A binder for this surface has to satisfy two demands at once. Much of the site is greasy and aromatic, and it rewards side chains that can cover it and shed water. Threaded through that surface are charged groups, tyrosine hydroxyls and exposed backbone, which lose their water partners when covered and need new ones. The target is a DUF433 domain-containing protein from Cyanophyceae, and the binder is a nanobody, a single antibody domain that makes contact mainly through three loops, CDR1, CDR2 and CDR3. Every structure here, and every gain, loss or lack of change, is a computed estimate, not a laboratory measurement.

Target sequence: MTTVPNERTAIIRTERGLTIAGTRITIYDIMDYVTAQYPPKFIRGLFDLTEAQINAALAYIEANRADVEAEYQMVLKEAEELRL
Starting nanobody: QVQLVESGGGPVEAGGSLRLSCAASGRTSGIKNMAWFRQAPGKEREFLSVLWWRTGITSIADSVKGRFTMSRDPAKITVYLQMNGLKPEDTAVYYCAAASRPATPGGWSESDFGDWGQGTQVTVSS

The predicted pose of the binder on its target:
Amino acid sequence: MTTVPNERTAIIRTERGLTIAGTRITIYDIMDYVTAQYPPKFIRGLFDLTEAQINAALAYIEANRADVEAEYQMVLKEAEELRL
Amino acid sequence: QVQLVESGGGPVEAGGSLRLSCAASGRTSGIKNMAWFRQAPGKEREFLSVLWWRTGITSIADSVKGRFTMSRDPAKITVYLQMNGLKPEDTAVYYCAAASRPATPGGWSESDFGDWGQGTQVTVSS
């Protein structure tokens, strides 16, 4: 058996894009509410996240804002095209 | 596209109660919020309540708090507006609305909602 690493990345890249580890919730899901100016506690409750998970997601967004915004706009464009 | 159909309106005496329904169909998997608004003749559309679809949490406008409550049936993709203690001032067309992106808290602007029903008339007589 291999040991689990002492530290693991809280935000990982999956086929869905930037994702909160251990969940199916993406950073883009969180961005929907960040851009609508929801408080972190409300976002946490909507997604049933731990305090550590929401804090990690928000910290990741702030540390990588430009890249996250760019990816988020692409996700919004794809979603709008599927609606049409 | 999301299609919204309101029902349950009609005439009612002052002090009475009504339960409005709004059934959603079409591309409903993207709904983030559903809301109730109303519009009396010659007035602007007034926000009444909003529901976050993911959890069922609701918020009610101060003007109707204590008399109106919003709820949902997730199996039927339907929201309800229970209206008690009705007054002639409540006479209006009641609209159901849906948003595919989260509505901005604190403002609950009509512009946050991209899909609207045709409305159901509520007429409260004295």

Residues are numbered sequentially along each chain. On the target, Tyr38, Pro39, Phe42, Leu46 and Phe47 form the greasy center, with Asp32 and Tyr33 to one side and Tyr72, Leu82 and Arg83 also within reach. In the starting model, the binder's Arg27 in CDR1 hydrogen-bonded through its side chain to the backbone of target Leu82. Trp52 in CDR2 lay over target Tyr38, Phe42 and Leu46 and hydrogen-bonded to Tyr38. In CDR3, Arg101 hydrogen-bonded to target Tyr72, Pro102 sat against Asp32, Tyr33 and Tyr38, and the backbone of Ala103 hydrogen-bonded to Tyr38. This design was the first parent.

The first candidate carried one CDR3 edit, proline 105 to phenylalanine. It was favored by the calculation and became the parent. Pro105 had touched only target Tyr38; Phe105 covered Tyr38, Pro39 and Phe42, and its backbone hydrogen-bonded with that of Ala36. A large aromatic side chain probably suits this greasy patch better than a small ring.

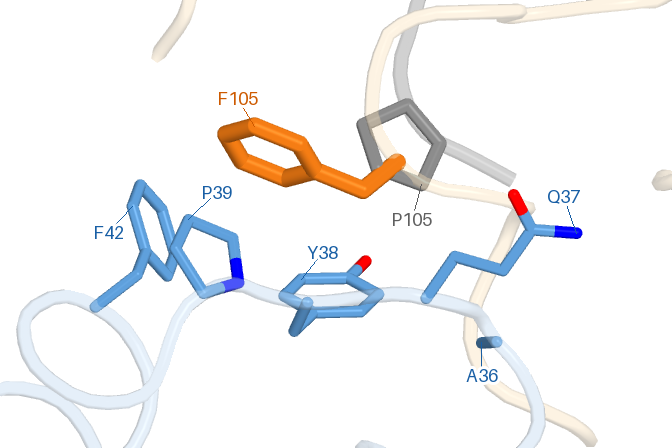
Proline 105 to phenylalanine, with the old side chain in gray, the new one in orange, and target Ala36, Gln37, Tyr38, Pro39 and Phe42 in blue. Dashes in these pictures mark polar contacts in a single prediction; the text follows the consensus of the predictions, so the two can differ.

The next candidate paired serine 29 to phenylalanine in CDR1 with threonine 55 to asparagine in CDR2. Together they were computed to be favorable, and both were carried forward. Residue 29 had no steady target contact before or after, while residue 55 stayed against target Leu46. Neighboring Arg54 also gained contact with Leu46. These modest changes do not fully explain the gain, nor show which edit mattered.

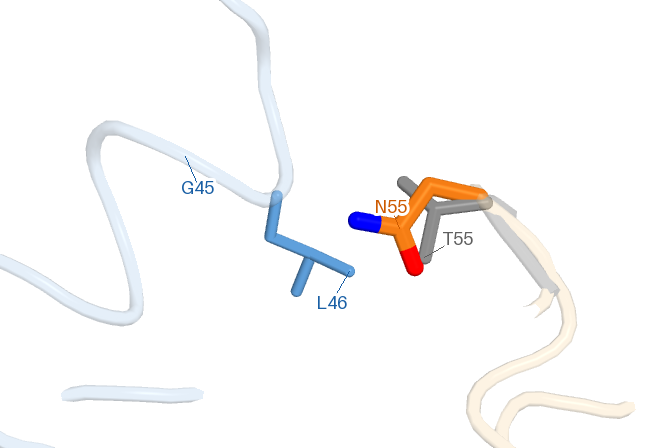
Threonine 55 to asparagine, shown with target Gly45 and Leu46.

Tryptophan 52 to asparagine came next, alone. It was predicted to be very harmful, so the parent stayed. Trp52 had spanned target Tyr38, Phe42 and Leu46 and hydrogen-bonded to Tyr38; with Asn52, the model no longer placed the binder reliably. A small polar side chain likely cannot replace a broad aromatic one on this surface.

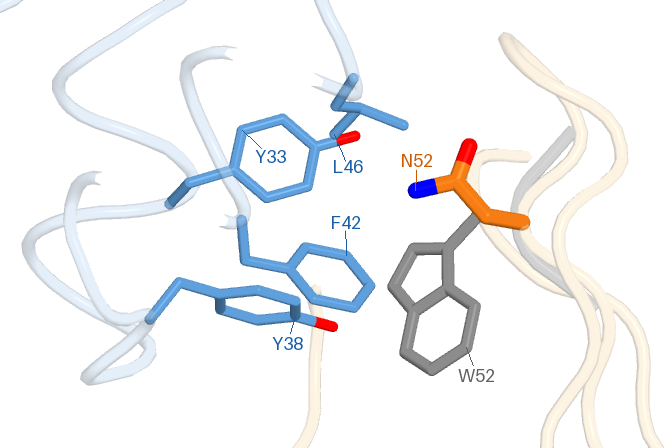
Tryptophan 52 to asparagine, laid onto the parent's pose, with target Tyr33, Tyr38, Phe42 and Leu46.

Another single edit followed in CDR3, threonine 104 to serine. It was predicted to be harmless, neither better nor worse overall, and the parent was kept. Thr104 had only grazed target Ala36 and Gln37, and Ser104 still brushed Ala36. Removing one methyl group from so light a contact would be expected to matter little.

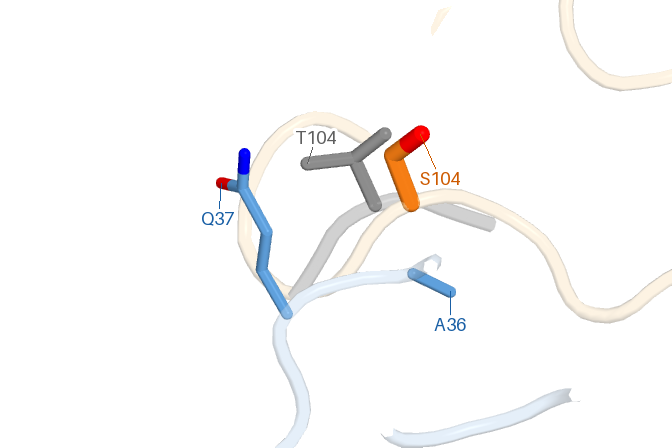
Threonine 104 to serine, shown with target Ala36 and Gln37.

Two CDR3 edits then came together: proline 102 to phenylalanine and threonine 104 to arginine. The calculation strongly disfavored the pair, and neither was kept. Phe102 still met target Asp32 and Tyr33 but lost Tyr38, while Arg104 made only glancing contact with Ala36. The binder's Arg101 also lost its hydrogen bond to Tyr72. The larger side chain at 102 may have disturbed its surroundings, but the pair does not separate the two effects.

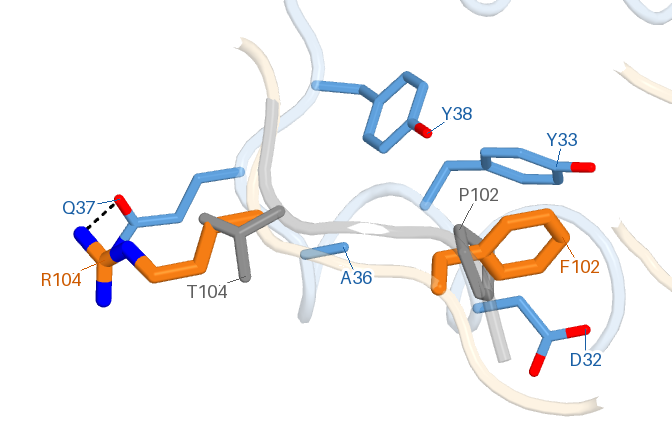
Proline 102 to phenylalanine and threonine 104 to arginine, shown with target Asp32, Tyr33, Ala36, Gln37 and Tyr38.

The following candidate joined lysine 32 to arginine in CDR1 with phenylalanine 105 to aspartate in CDR3. It was expected to hurt badly, and the parent stood. Lys32 had touched target Asp32 and Tyr33 only lightly, whereas Phe105 covered Tyr38, Pro39 and Phe42. No dependable placement remained to compare. Putting a negative charge on a greasy patch is the likelier problem, though the arginine edit was not tested apart from it.

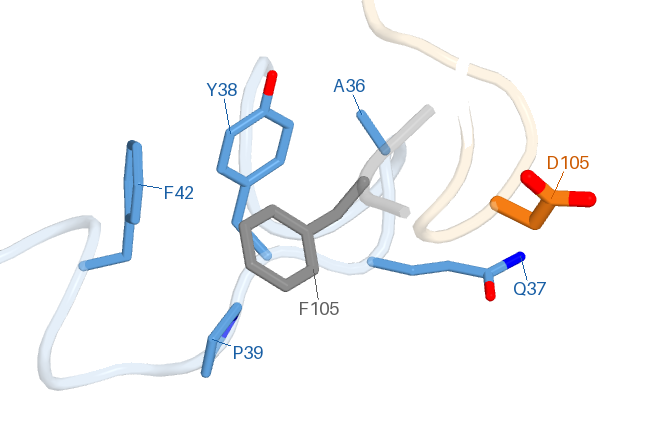
Phenylalanine 105 to aspartate, laid onto the parent's pose, with target Ala36, Gln37, Tyr38, Pro39 and Phe42.

Tryptophan 52 to phenylalanine was next combined with phenylalanine 105 to asparagine. This pair was computed to be highly unfavorable and was dropped. Phe52 kept an aromatic ring but lacked the polar group with which tryptophan can hydrogen-bond, and Asn105 put polarity where a greasy side chain had been. Either loss could have contributed; the binder's position was again too uncertain to say which.

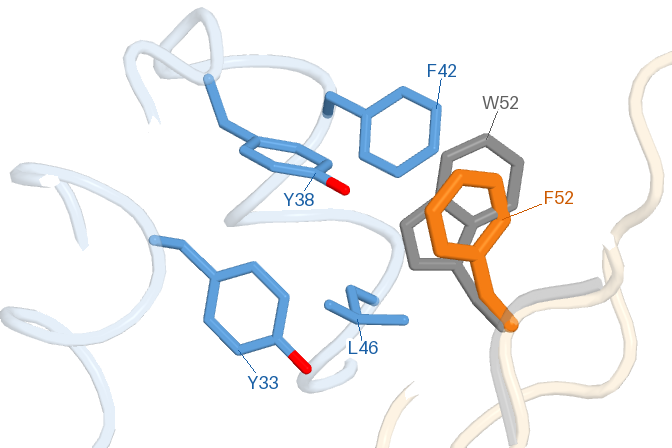
Tryptophan 52 to phenylalanine, laid onto the parent's pose, with target Tyr33, Tyr38, Phe42 and Leu46.

One candidate changed arginine 27 to tyrosine in CDR1 and alanine 103 to methionine in CDR3. The calculation disfavored it by a wide margin, leaving the parent in place. In the parent, Arg27's side chain hydrogen-bonded to the backbone of target Arg83 and Leu84, and Ala103's backbone hydrogen-bonded to Tyr38. Neither contact could be traced in the variant, whose pose was unreliable. Tyrosine lacks arginine's charge and methionine is much bulkier than alanine, so either edit might have been at fault.

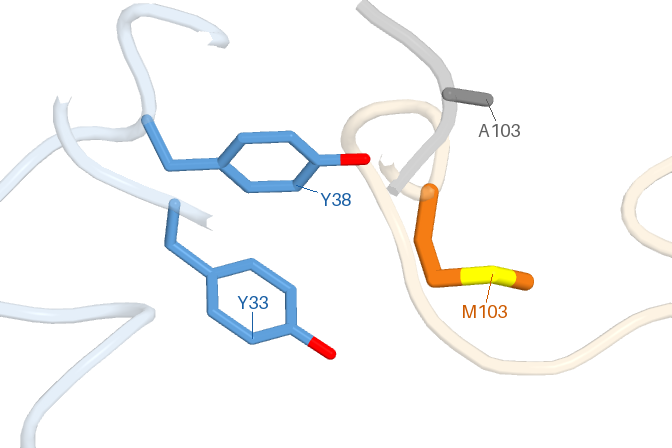
Alanine 103 to methionine, shown with target Tyr33 and Tyr38.

Two CDR2 edits arrived together: arginine 54 to leucine and isoleucine 57 to arginine. The pair was predicted to be helpful, and both entered the parent. Leu54 kept the contacts Arg54 had made with target Leu46 and Phe47, now with a nonpolar side chain against nonpolar neighbors. Arg57 settled against Phe42, which Ile57 had only skimmed. The credit belongs to the pair, since neither edit was tried alone.

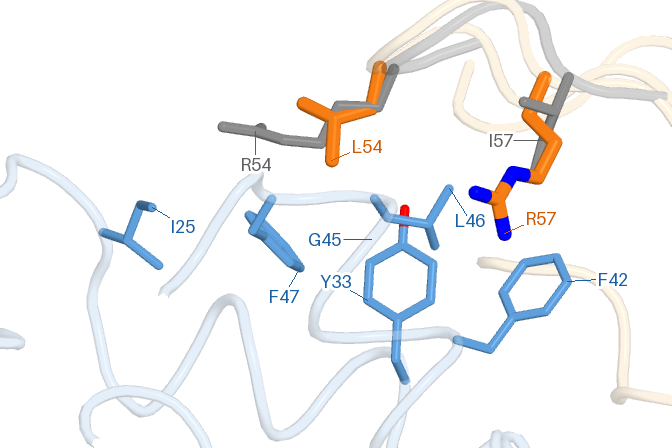
Arginine 54 to leucine and isoleucine 57 to arginine, shown with target Ile25, Tyr33, Phe42, Gly45, Leu46 and Phe47.

Arginine 27 to glutamine was then tried with proline 102 to isoleucine. This was expected to hurt a great deal, and the parent did not change. Arg27 had hydrogen-bonded to the backbone of target Leu82 and Arg83; uncharged, shorter Gln27 merely skimmed Arg83. Ile102 gave up Asp32 for Ala36 while keeping Tyr33 and Tyr38, and the binder's Arg101 lost its contact with Leu76. The blame cannot be divided from this pair.

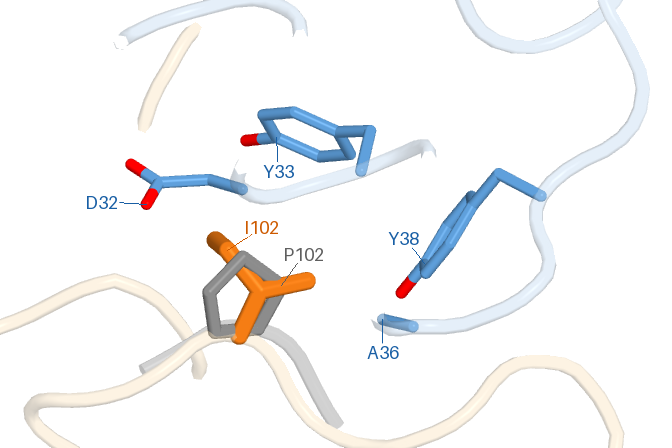
Proline 102 to isoleucine, shown with target Asp32, Tyr33, Ala36 and Tyr38.

Arginine 27 to glycine tested that CDR1 position by itself. It was computed to be severely unfavorable and was rejected. Glycine has no side chain to make the hydrogen bonds to the backbone of target Leu82 and Arg83 or to rest against Arg83, and the binder's placement was no longer trustworthy. Here the large predicted loss can be assigned to position 27.

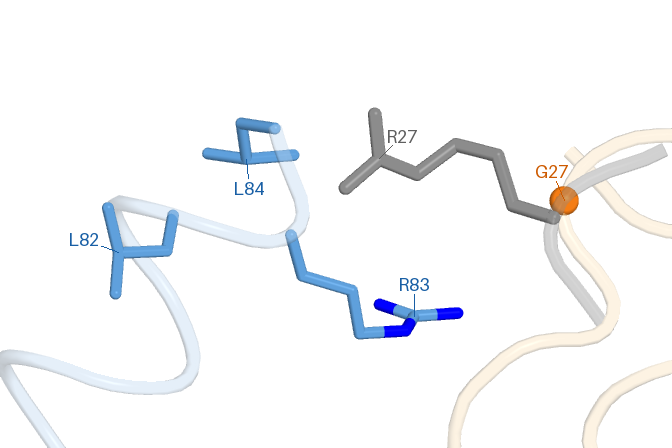
Arginine 27 to glycine, laid onto the parent's pose, with target Leu82, Arg83 and Leu84.

Proline 102 to isoleucine returned, now with threonine 104 to methionine. The pair was predicted to be harmful, a plain loss rather than a drastic one, and was not adopted. Ile102 kept target Tyr33 and Tyr38 but lost Asp32. Met104 made fuller contact with Ala36 and Gln37, and the binder's Arg57 gained Leu46. The added contacts evidently did not compensate, and the contact list does not say why.

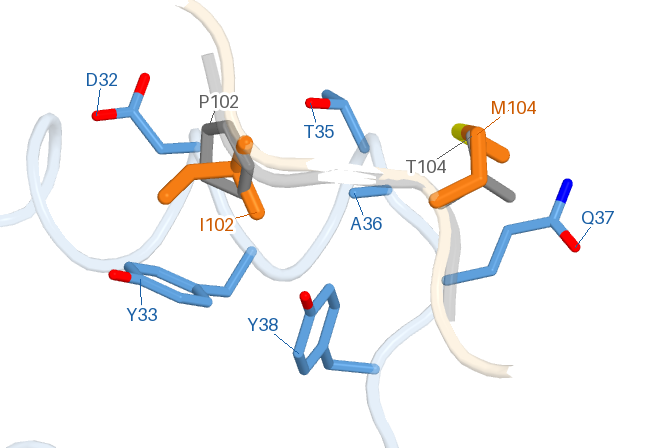
Proline 102 to isoleucine and threonine 104 to methionine, shown with target Asp32, Tyr33, Thr35, Ala36, Gln37 and Tyr38.

Next came arginine 27 to tyrosine with leucine 54 to phenylalanine. The calculation heavily disfavored them, so the parent was retained. Tyr27 rested on target Leu82 and Arg83 but lost arginine's hydrogen bonds to their backbone. Phe54 still covered Leu46 and Phe47, and the binder's Lys32 even gained a salt bridge with Asp32. Losing the charged, hydrogen-bonding arginine is a plausible cause, though Phe54 may have contributed.

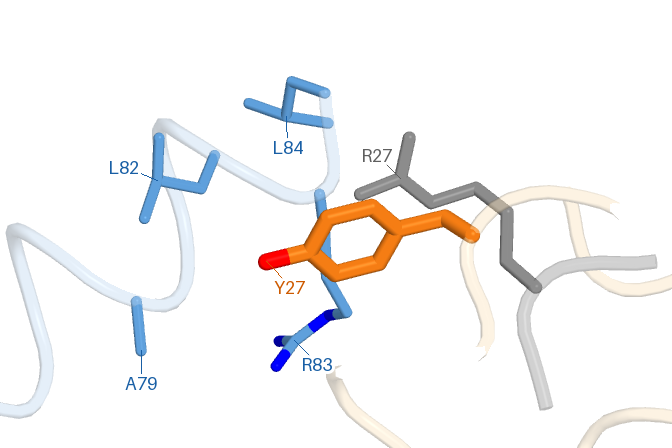
Arginine 27 to tyrosine, shown with target Ala79, Leu82, Arg83 and Leu84.

Asparagine 55 to tyrosine was paired with alanine 103 to isoleucine. Together they were predicted to be very harmful, and neither was retained. Asn55's side chain had hydrogen-bonded to the backbone of target Gly45; Tyr55 instead covered Leu46 and Phe47. Ile103 kept its backbone hydrogen bond to Tyr38, but elsewhere Leu54 lost Leu46, Arg101 lost Leu76 and Pro102 lost Tyr38. Added bulk may have shifted the loops, but which edit did so is unclear.

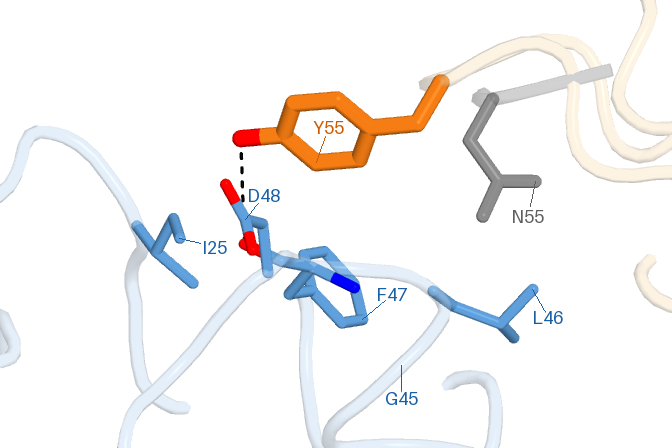
Asparagine 55 to tyrosine, shown with target Ile25, Gly45, Leu46, Phe47 and Asp48.

In CDR3, serine 100 to tryptophan was tried alone. It was expected neither to help nor to hurt, and the parent was kept. Ser100 had just touched target Arg83; Trp100 lay against it, while the binder's Arg27 lost its own packing there. One contact seems to have been traded for another.

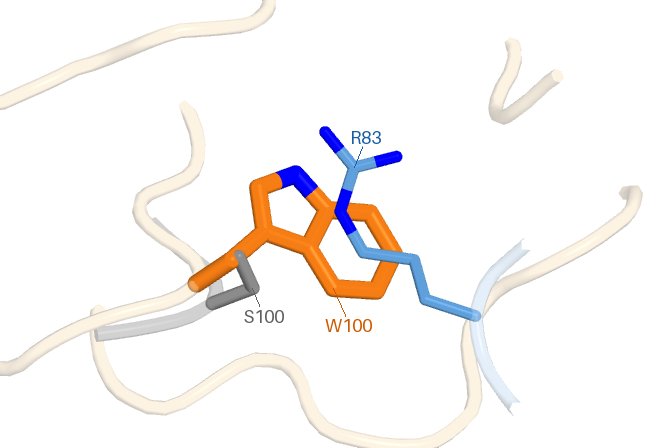
Serine 100 to tryptophan, shown with target Arg83.

Leucine 54 to asparagine then appeared with proline 102 to tyrosine. The pair was computed to be deeply unfavorable, and the parent held. Leu54 had covered target Leu46 and Phe47, and Pro102 had met Asp32, Tyr33 and Tyr38; no convincing arrangement replaced them. Asparagine is a poor match for a greasy surface, but tyrosine's extra size could also have hurt.

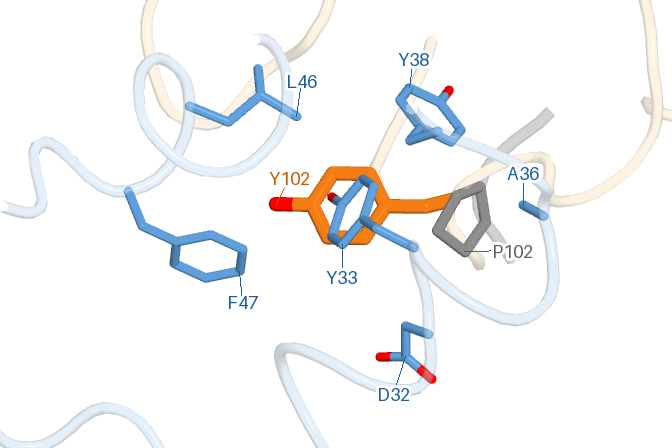
Proline 102 to tyrosine, laid onto the parent's pose, with target Asp32, Tyr33, Ala36, Tyr38, Leu46 and Phe47.

Leucine 54 to isoleucine was joined by proline 102 to leucine. Despite their mild chemistry, these edits were strongly disfavored by the calculation and were left out. Ile54 kept both target contacts, Leu46 and Phe47. Leu102 exchanged Tyr38 for Ala36, and the binder's Arg101 lost Leu76, even as Lys32 formed a salt bridge with Asp32. The contacts do not account for so large a loss.

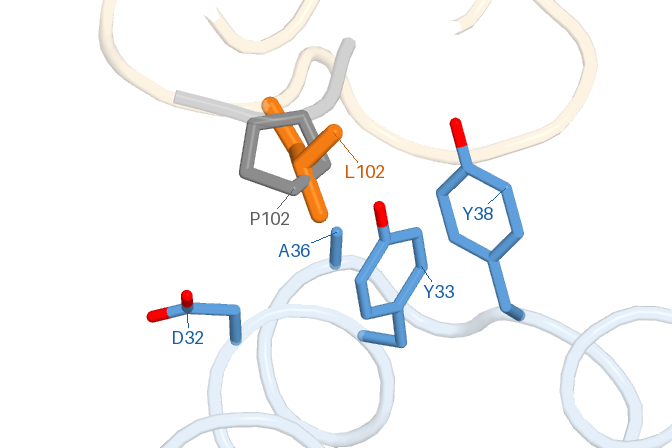
Proline 102 to leucine, shown with target Asp32, Tyr33, Ala36 and Tyr38.

Serine 100 to glycine came with proline 102 to isoleucine. It was expected to hurt severely, and the parent remained. Gly100 had no steady target contact, Ile102 again lost Asp32 while touching Ala36, and the binder's Arg27 and Arg101 lost their packing on Arg83 and Leu76. Glycine's flexibility may have loosened the loop, but the pair leaves this unresolved.

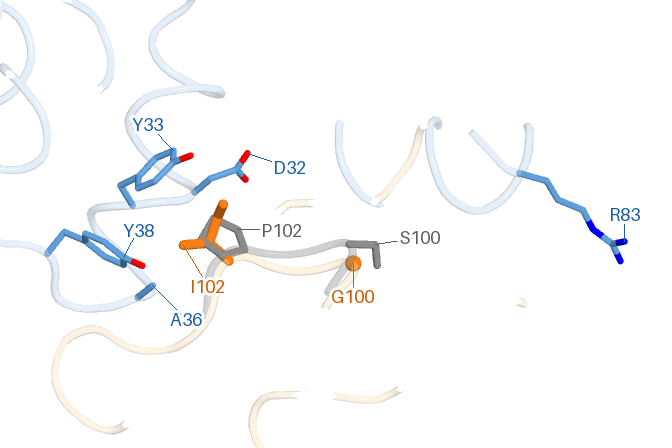
Proline 102 to isoleucine and serine 100 to glycine, shown with target Asp32, Tyr33, Ala36, Tyr38 and Arg83.

Leucine 54 to methionine was combined with proline 102 to asparagine. This candidate was predicted to be profoundly harmful, so neither edit was accepted. The model lost a dependable position for the binder, and with it the parent's contacts at both sites. Asn102 replaced a compact nonpolar side chain with a polar one, a plausible cost beside target Tyr33 and Tyr38, but Met54 cannot be cleared.

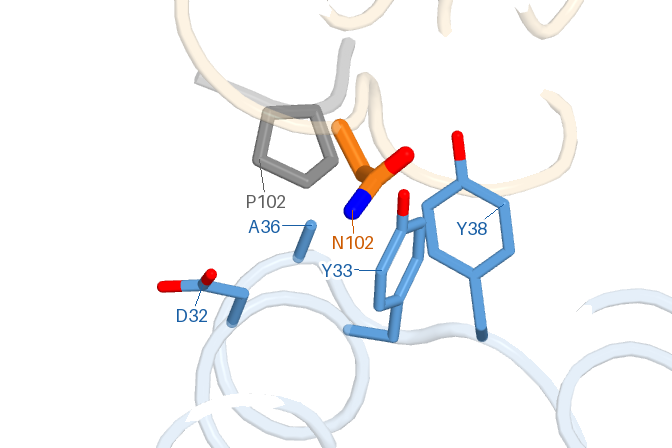
Proline 102 to asparagine, laid onto the parent's pose, with target Asp32, Tyr33, Ala36 and Tyr38.

The parent left standing was therefore the overall best, with Phe29, Leu54, Asn55, Arg57 and Phe105 in place of the starting residues.

Final nanobody: QVQLVESGGGPVEAGGSLRLSCAASGRTFGIKNMAWFRQAPGKEREFLSVLWWLNGRTSIADSVKGRFTMSRDPAKITVYLQMNGLKPEDTAVYYCAAASRPATFGGWSESDFGDWGQGTQVTVSS

It was computed to be far more favorable than the starting design, with a confidently modelled interface. Its Arg101 formed a salt bridge with target Asp32 as well as the hydrogen bond to Tyr72.

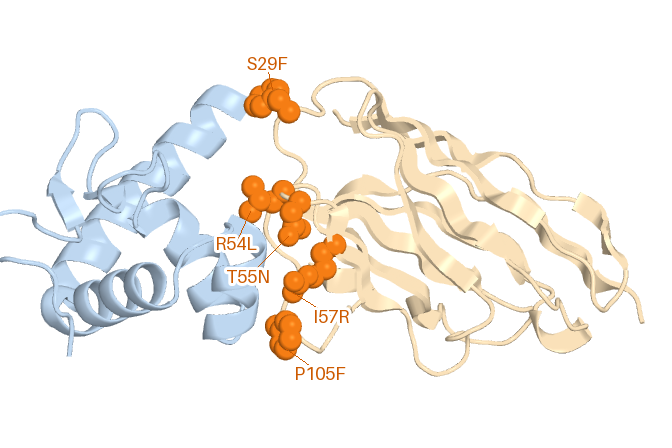
The whole final complex, with the target in pale blue, the binder in pale orange, and the side chains that differ from the start as orange spheres.

Taken together, the predictions favored a broad aromatic center with well-placed polar contacts around it. Position 52 wanted tryptophan, which covered target Tyr38, Phe42 and Leu46 and hydrogen-bonded to Tyr38; asparagine alone was very costly there. Position 105 favored phenylalanine over proline, and the polar replacements failed, though only in pairs. Position 27 wanted arginine for the backbone of Leu82 and Arg83, as the glycine edit showed most directly. At 54, leucine suited Leu46 and Phe47, and at 57, arginine reached Phe42, but their benefit was seen only jointly. Asparagine 55 could hydrogen-bond to the backbone of Gly45, though its separate value is unknown. Proline 102 and alanine 103 are best kept: every candidate that replaced either was predicted to be worse, although always alongside another edit. Arginine 101, never edited, linked Asp32 and Tyr72. Positions 100 and 104 looked more tolerant, accepting tryptophan and serine respectively without predicted gain or loss. The changes to avoid first are losing the large aromatic at 52 or the arginine at 27; polar groups at 105 and substitutions at 102 also deserve caution, with their individual costs still unsettled.